# Fitting a nanobody to a helical patch on VapC45

How does a binder cover a largely nonpolar surface while accommodating the polar groups scattered across it? Burying hydrocarbon is favorable, but taking water away from an amide or a charge has a cost. Our site, on the VapC45 PIN like domain-containing protein from Pseudomonadota, poses this problem: its helices and loops display aliphatic side chains alongside tyrosine, threonine, glutamine and lysine.

Target sequence: MKFFFDNNLSKHLAHGNGELSTITPGVEQVIHLTDRFARDAPDLTWIGELAEDGPWYIISIDRFKKQHGAEREAIRRAGHTVFILDAQWSKHEFWLQGARLVRWWPQIVAYSALVSGGAYRVPWQHSPTAKLQAIGF

Starting nanobody: EVQLVESGGGLVQPGGSLTLSCAASGFTIINSHMAWYRQAPGKKRELVAYILDDGETDYMKSVKGRFTISRDNAKNSVYLQMNSLRAEDTAVYYCAAADTLTGFTYWGQGTLVTVSS

Backbone model:
Amino acid sequence: MKFFFDNNLSKHLAHGNGELSTITPGVEQVIHLTDRFARDAPDLTWIGELAEDGPWYIISIDRFKKQHGAEREAIRRAGHTVFILDAQWSKHEFWLQGARLVRWWPQIVAYSALVSGGAYRVPWQHSPTAKLQAIGF
Amino acid sequence: EVQLVESGGGLVQPGGSLTLSCAASGFTIINSHMAWYRQAPGKKRELVAYILDDGETDYMKSVKGRFTISRDNAKNSVYLQMNSLRAEDTAVYYCAAADTLTGFTYWGQGTLVTVSS
């Protein structure tokens, strides 16, 4: 599984989870947008370019609603899977985001190991029984 | 020690039915997503069906309507009911568990299903 963090998330969250994921054999890569693209790369550009060596599991706060659904269509055509951190995530500082992402990460990885394609909401609140929620793309 | 043990494979005629079973030991499946994969000779392993820890299911297109995945958390087991079998369903079938608490995936040894006259 290859994971890609959108520019709306810190590269340090991506790289930190990448290091923590080295104990998980199924996780091949965890990268940030700036590891491979210019910081301001258009969404349609990097979505399409990731398809060349995809599929990827995308972590983002962006719901990709812009451009009349063109971004969502590109994600679907490329076979990417999207985990969308809900709006509450952006209300919290870096260290709180990091702690909460580490709590969610085993569930994100387990889901990614079995499922390809689609979009899923990651709630800010986490509990042992919290679930990822499928959303329409 | 974590183990997944498949059973129920065998030789069956086209149009026939089989039930595959997967018994888990060393962990409880209640917090796991469970899946069946298959691998035909010379082909890549492919996802057949999955059942999430909340019971939600999905199937590959070619088996939808013919195969049914189910889980019994009390027996720590997952099943694949295969109906209307076709020659192209011939493969080794593998059980997989994705643990939602650890992020680890576990695999069984596989059970052979042969659909032939």

Every structure and outcome here is a computational prediction, with no experimental measurement behind it.

Initially, binder residues H33, A35, Y37, Y50, L52 and A98 cover target A110, Y111, L114 and V115, and binder Y37 hydrogen-bonds to the backbone of target A113. Binder D53 forms a salt bridge with target K131, while binder F104 meets target T24. Numbering is sequential along each chain and follows no antibody scheme. Each round mutates the incumbent, the best nanobody so far.

## 1. Y50F and F104L

In CDR2, Y50 rests against target V115; in CDR3, F104 lies against target T24. Together the mutations are predicted to be strongly deleterious. No reliable binding arrangement emerges, and we cannot separate the loss of the tyrosine hydroxyl from that of the phenylalanine ring.

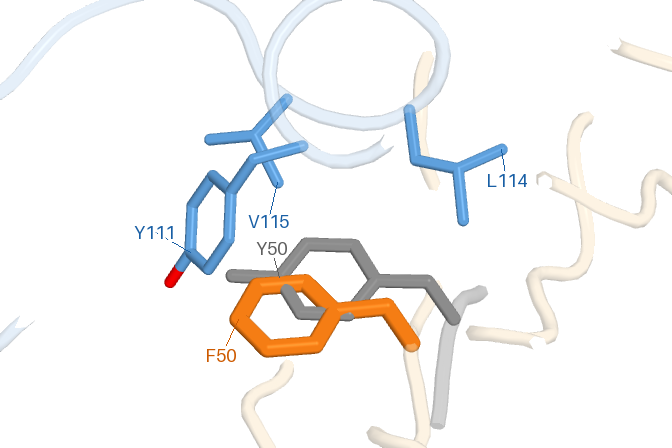
Y50F is shown with the old side chain in gray, the new one in orange, and target Y111, L114 and V115 in blue. Throughout, dashed lines are the polar contacts of just the one model drawn; the text counts only contacts that most of the models share.

## 2. F104R

Arginine replaces the ring that contacts target T24. Predicted affinity is much lower, and the nanobody's placement becomes uncertain. A flexible, charged side chain is probably a poor substitute for a nonpolar ring here.

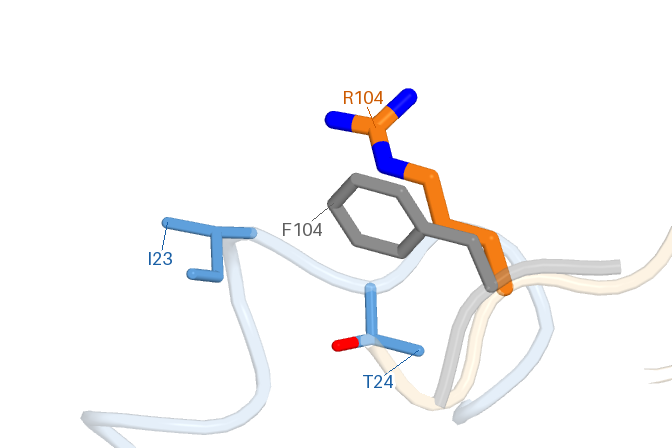
F104R is shown with target I23 and T24.

## 3. L101Y and G103T

Both positions lie in CDR3, where L101 grazes target P106 and G103 lightly touches target T24, P106, V109 and A110. The calculation heavily disfavors the pair and yields no dependable complex. Added bulk or the loss of glycine's backbone freedom could be responsible.

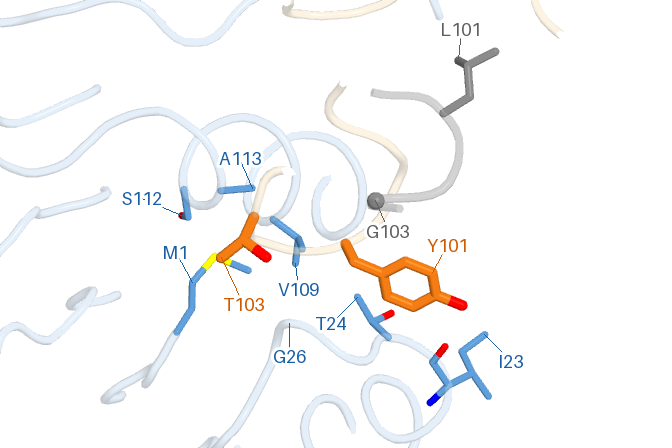
L101Y and G103T are overlaid on the earlier design's pose, near target I23, T24, V109 and A113.

## 4. T100D

T100 in CDR3 brushes target P106, Q107 and A110. Aspartate here is predicted to be very harmful. The binding geometry is unresolved, but a plausible cost is partly burying a charge that none of these neighbors can balance.

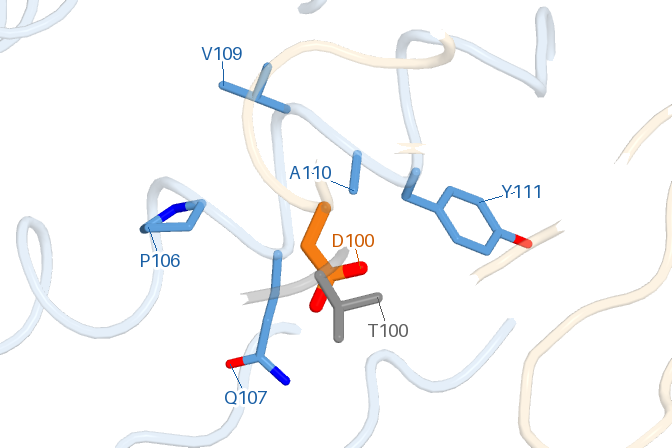
T100D is overlaid on the earlier design's pose, near target P106, Q107 and A110.

## 5. H33M

H33 in CDR1 sits against target A110, Y111 and L114. The methionine variant is expected to be a weaker binder.

M33 keeps target Y111 and L114 but loses A110. Elsewhere, binder Y37 gains a hydrogen bond to the backbone of target L114, binder T105 meets target A113, and binder D54 loses its contact with target K131. The flat histidine ring may fit the helix better than a flexible chain does.

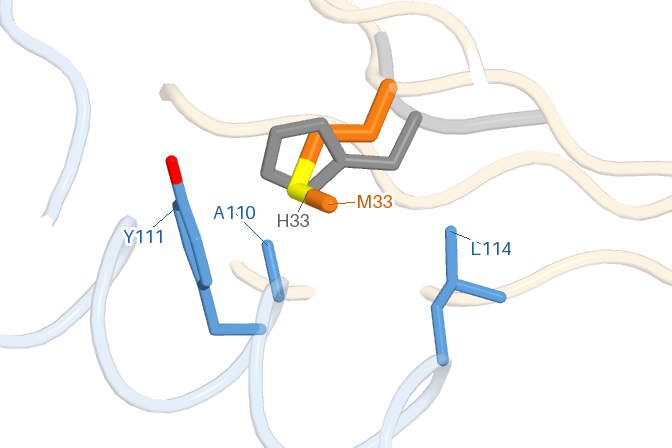
H33M is shown with target A110, Y111 and L114.

## 6. S32F and T100V

S32 in CDR1 has no persistent target contact, while T100 skims target P106, Q107 and A110. Predicted affinity falls sharply, with no trustworthy complex to inspect. Both mutations trade a hydroxyl for hydrocarbon, and either could be at fault.

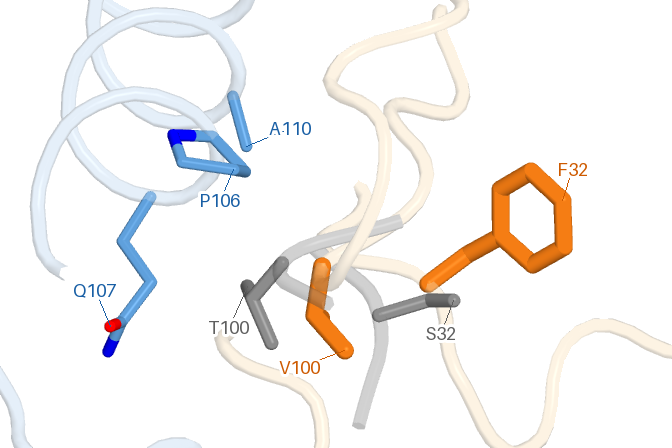
T100V and S32F are shown with target P106, Q107 and A110.

## 7. T100L

Leucine replaces the threonine bordering target P106, Q107 and A110. It is strongly disfavored by the calculation, which cannot place the binder reliably. Taken with aspartate, this suggests that neither a negative charge nor pure hydrocarbon suits the position.

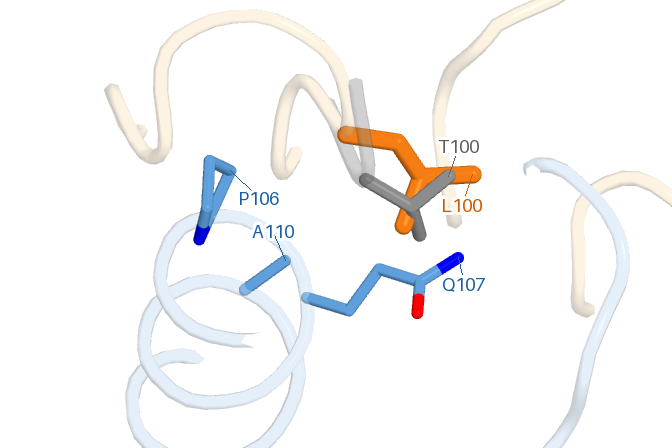
T100L is shown beside target P106, Q107 and A110.

## 8. D58K

This mutation reverses the charge of a CDR2 residue with no lasting target contact. It is predicted to be beneficial, and the variant becomes the incumbent. K58 has no steady partner on the target either, so direct contacts do not explain the gain; longer-range electrostatics may contribute.

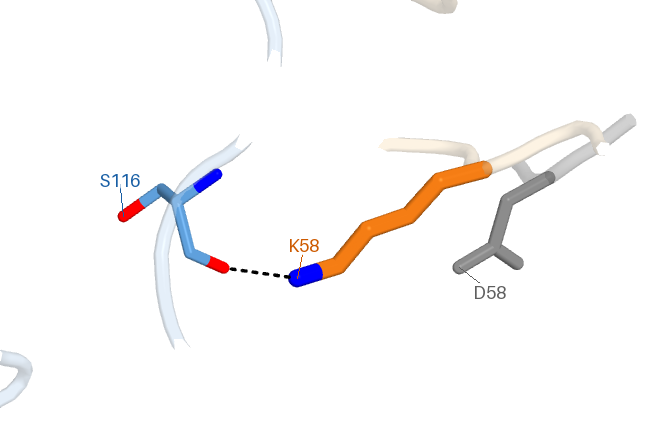
D58K is shown with target S116.

## 9. Y50F and F104L with K58

The pair from round 1 returns on the new incumbent, replacing the residues that contact target V115 and T24, respectively. Again, a much weaker binder is expected. No convincing complex forms, so K58 apparently cannot compensate.

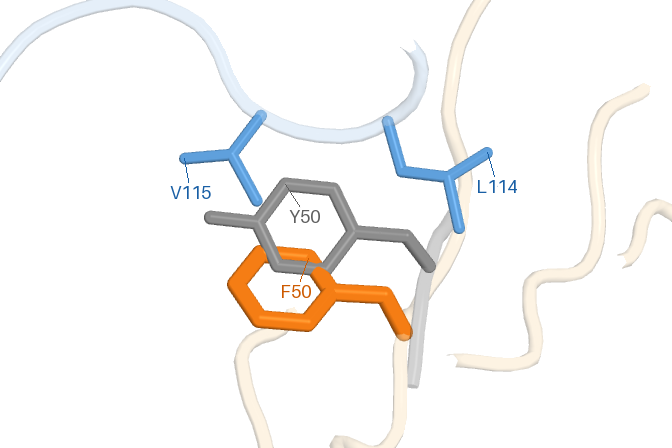
Y50F is shown with target L114 and V115.

## 10. D99S and L101M

In CDR3, D99 lightly touches target P106 and A110, and L101 grazes target P106 and P128. The calculation favors the pair, and both mutations join K58 in the incumbent.

S99 keeps the same faint contacts, M101 brushes only target P106, and binder T100 loses its close contact with target A110. Added contact therefore does not explain the result. Removing a charge near nonpolar surface might help, but neither mutation is tested alone.

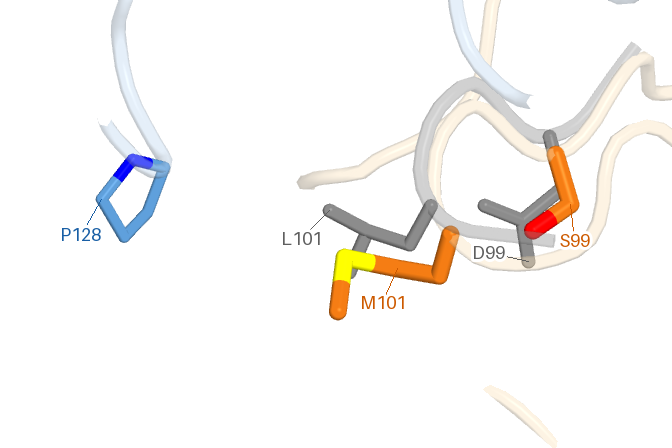
D99S and L101M are shown with target P128.

## 11. Y50L

Y50 now lies against both target L114 and V115. With leucine, predicted affinity is lower.

L50 retains only target L114. Binder H33 and Y37 also stop packing against that leucine, although Y37 gains a hydrogen bond to its backbone. The broad tyrosine ring probably spans this nonpolar patch more fully.

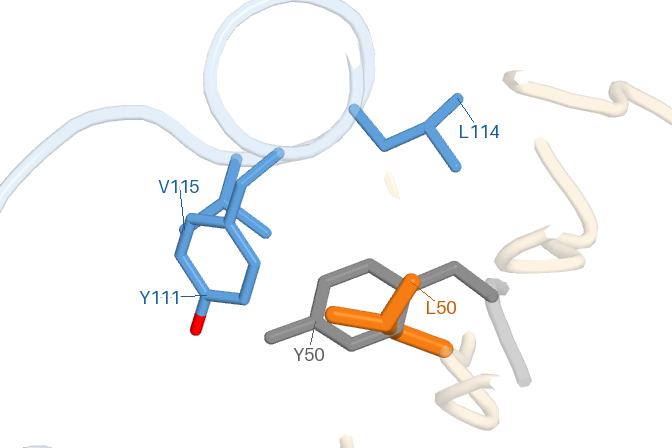
Y50L is shown with target Y111, L114 and V115.

## 12. T100V and F104R

T100 skims target P106, Q107 and A110, while F104 now nestles against target I23, T24 and P25. The combination is predicted to be highly deleterious. Its binding mode is undefined, as with F104R alone, so we learn little about valine.

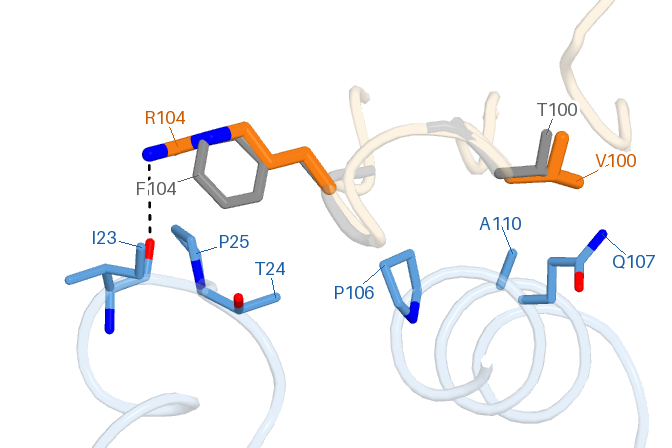
F104R and T100V are shown with target I23, T24, P25, P106, Q107 and A110.

## 13. D53Q

D53 in CDR2, salt-bridged to target K131 in the starting design, only grazes it in the incumbent. Glutamine is predicted to be roughly neutral and is not carried forward. Q53 brushes target P128 instead, suggesting that the charge pair contributes little in this background.

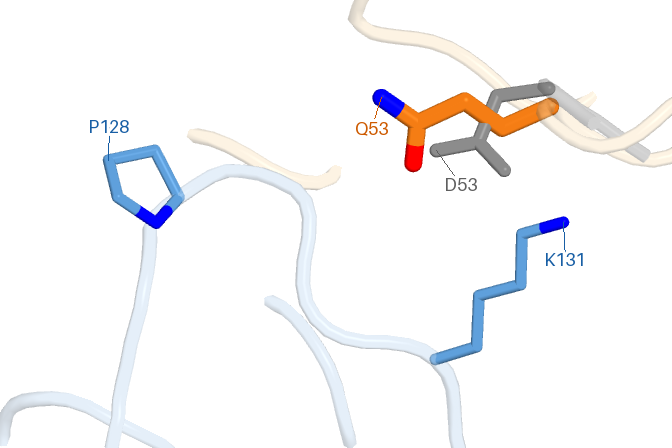
D53Q is shown with target P128 and K131.

## 14. K58D and F104R

K58, which has no stable target contact, reverts to aspartate, and arginine replaces the ring covering target I23, T24 and P25. The pair is predicted to be very harmful, leaving no credible docked structure. Rounds 2 and 8 suggest that both mutations contribute.

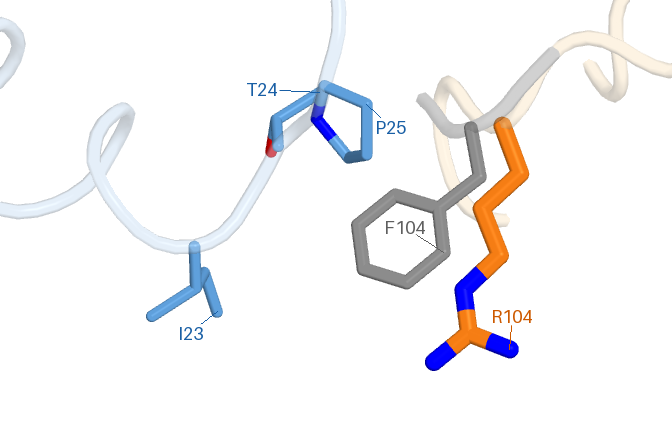
F104R is shown with target I23, T24 and P25.

## 15. D54E

D54 in CDR2 rests against target K131, and glutamate lengthens it by one methylene. The calculation disfavors the change. E54 makes only glancing contact with target Y111 and K131. Since the charge is unchanged, the shorter side chain probably fits better.

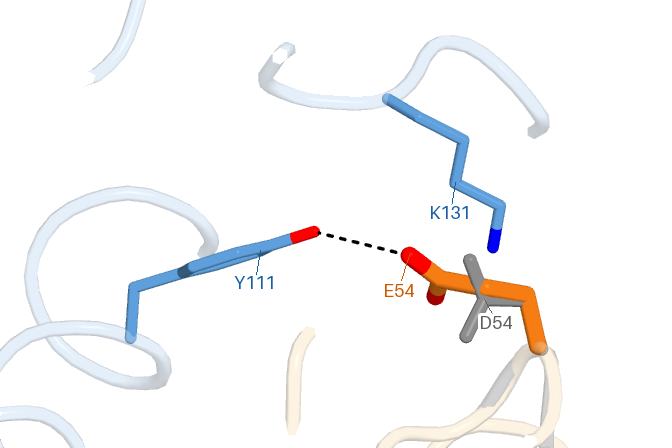
D54E is shown with target Y111 and K131.

## 16. T100Q

Glutamine replaces the threonine that lightly touches target P106, Q107 and A110. Predicted affinity is higher, and this variant becomes the incumbent.

Q100 settles against target Q107. A neutral, polar side chain with longer reach plausibly suits this neighbor better than aspartate, leucine or valine, although those were tried in different sequence contexts.

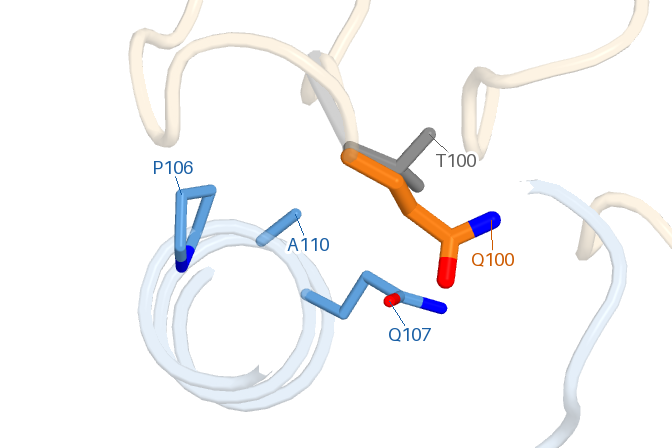
T100Q is shown with target P106, Q107 and A110.

## What the target wants

The best design carries D58K, D99S, T100Q and L101M. It is expected to be a much stronger binder than the starting nanobody, and its interface is modelled with confidence.

Final sequence: EVQLVESGGGLVQPGGSLTLSCAASGFTIINSHMAWYRQAPGKKRELVAYILDDGETKYMKSVKGRFTISRDNAKNSVYLQMNSLRAEDTAVYYCAAASQMTGFTYWGQGTLVTVSS

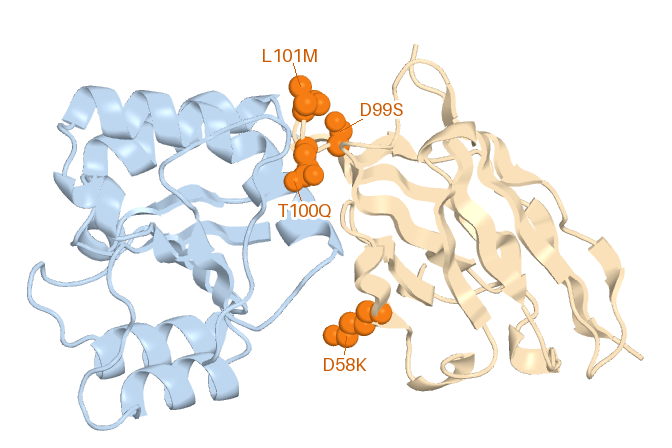
The final complex is shown with the target in pale blue, the binder in pale orange, and side chains that differ from the start as orange spheres.

The predictions favor a core of rings and small nonpolar side chains: binder H33, A35, Y37, Y50, L52 and A98 over target A110, Y111, L114 and V115, with binder F104 against target I23, T24 and P25. Of these, only positions 33, 50 and 104 are probed by mutation.

Around that core, they favor a neutral amide at binder position 100 facing target Q107, a short acid at 54, lysine over aspartate at 58, and S99 together with M101. Binder D53 forms a salt bridge with target K131 in the final model, although glutamine appears harmless in an earlier background.

The calculations argue against arginine at binder position 104, aspartate or leucine at 100, glutamate at 54, and exchanging the rings at 33 and 50 for methionine and leucine, respectively. They also disfavor Y50F with F104L, L101Y with G103T, and S32F with T100V, without showing which member of each pair is responsible.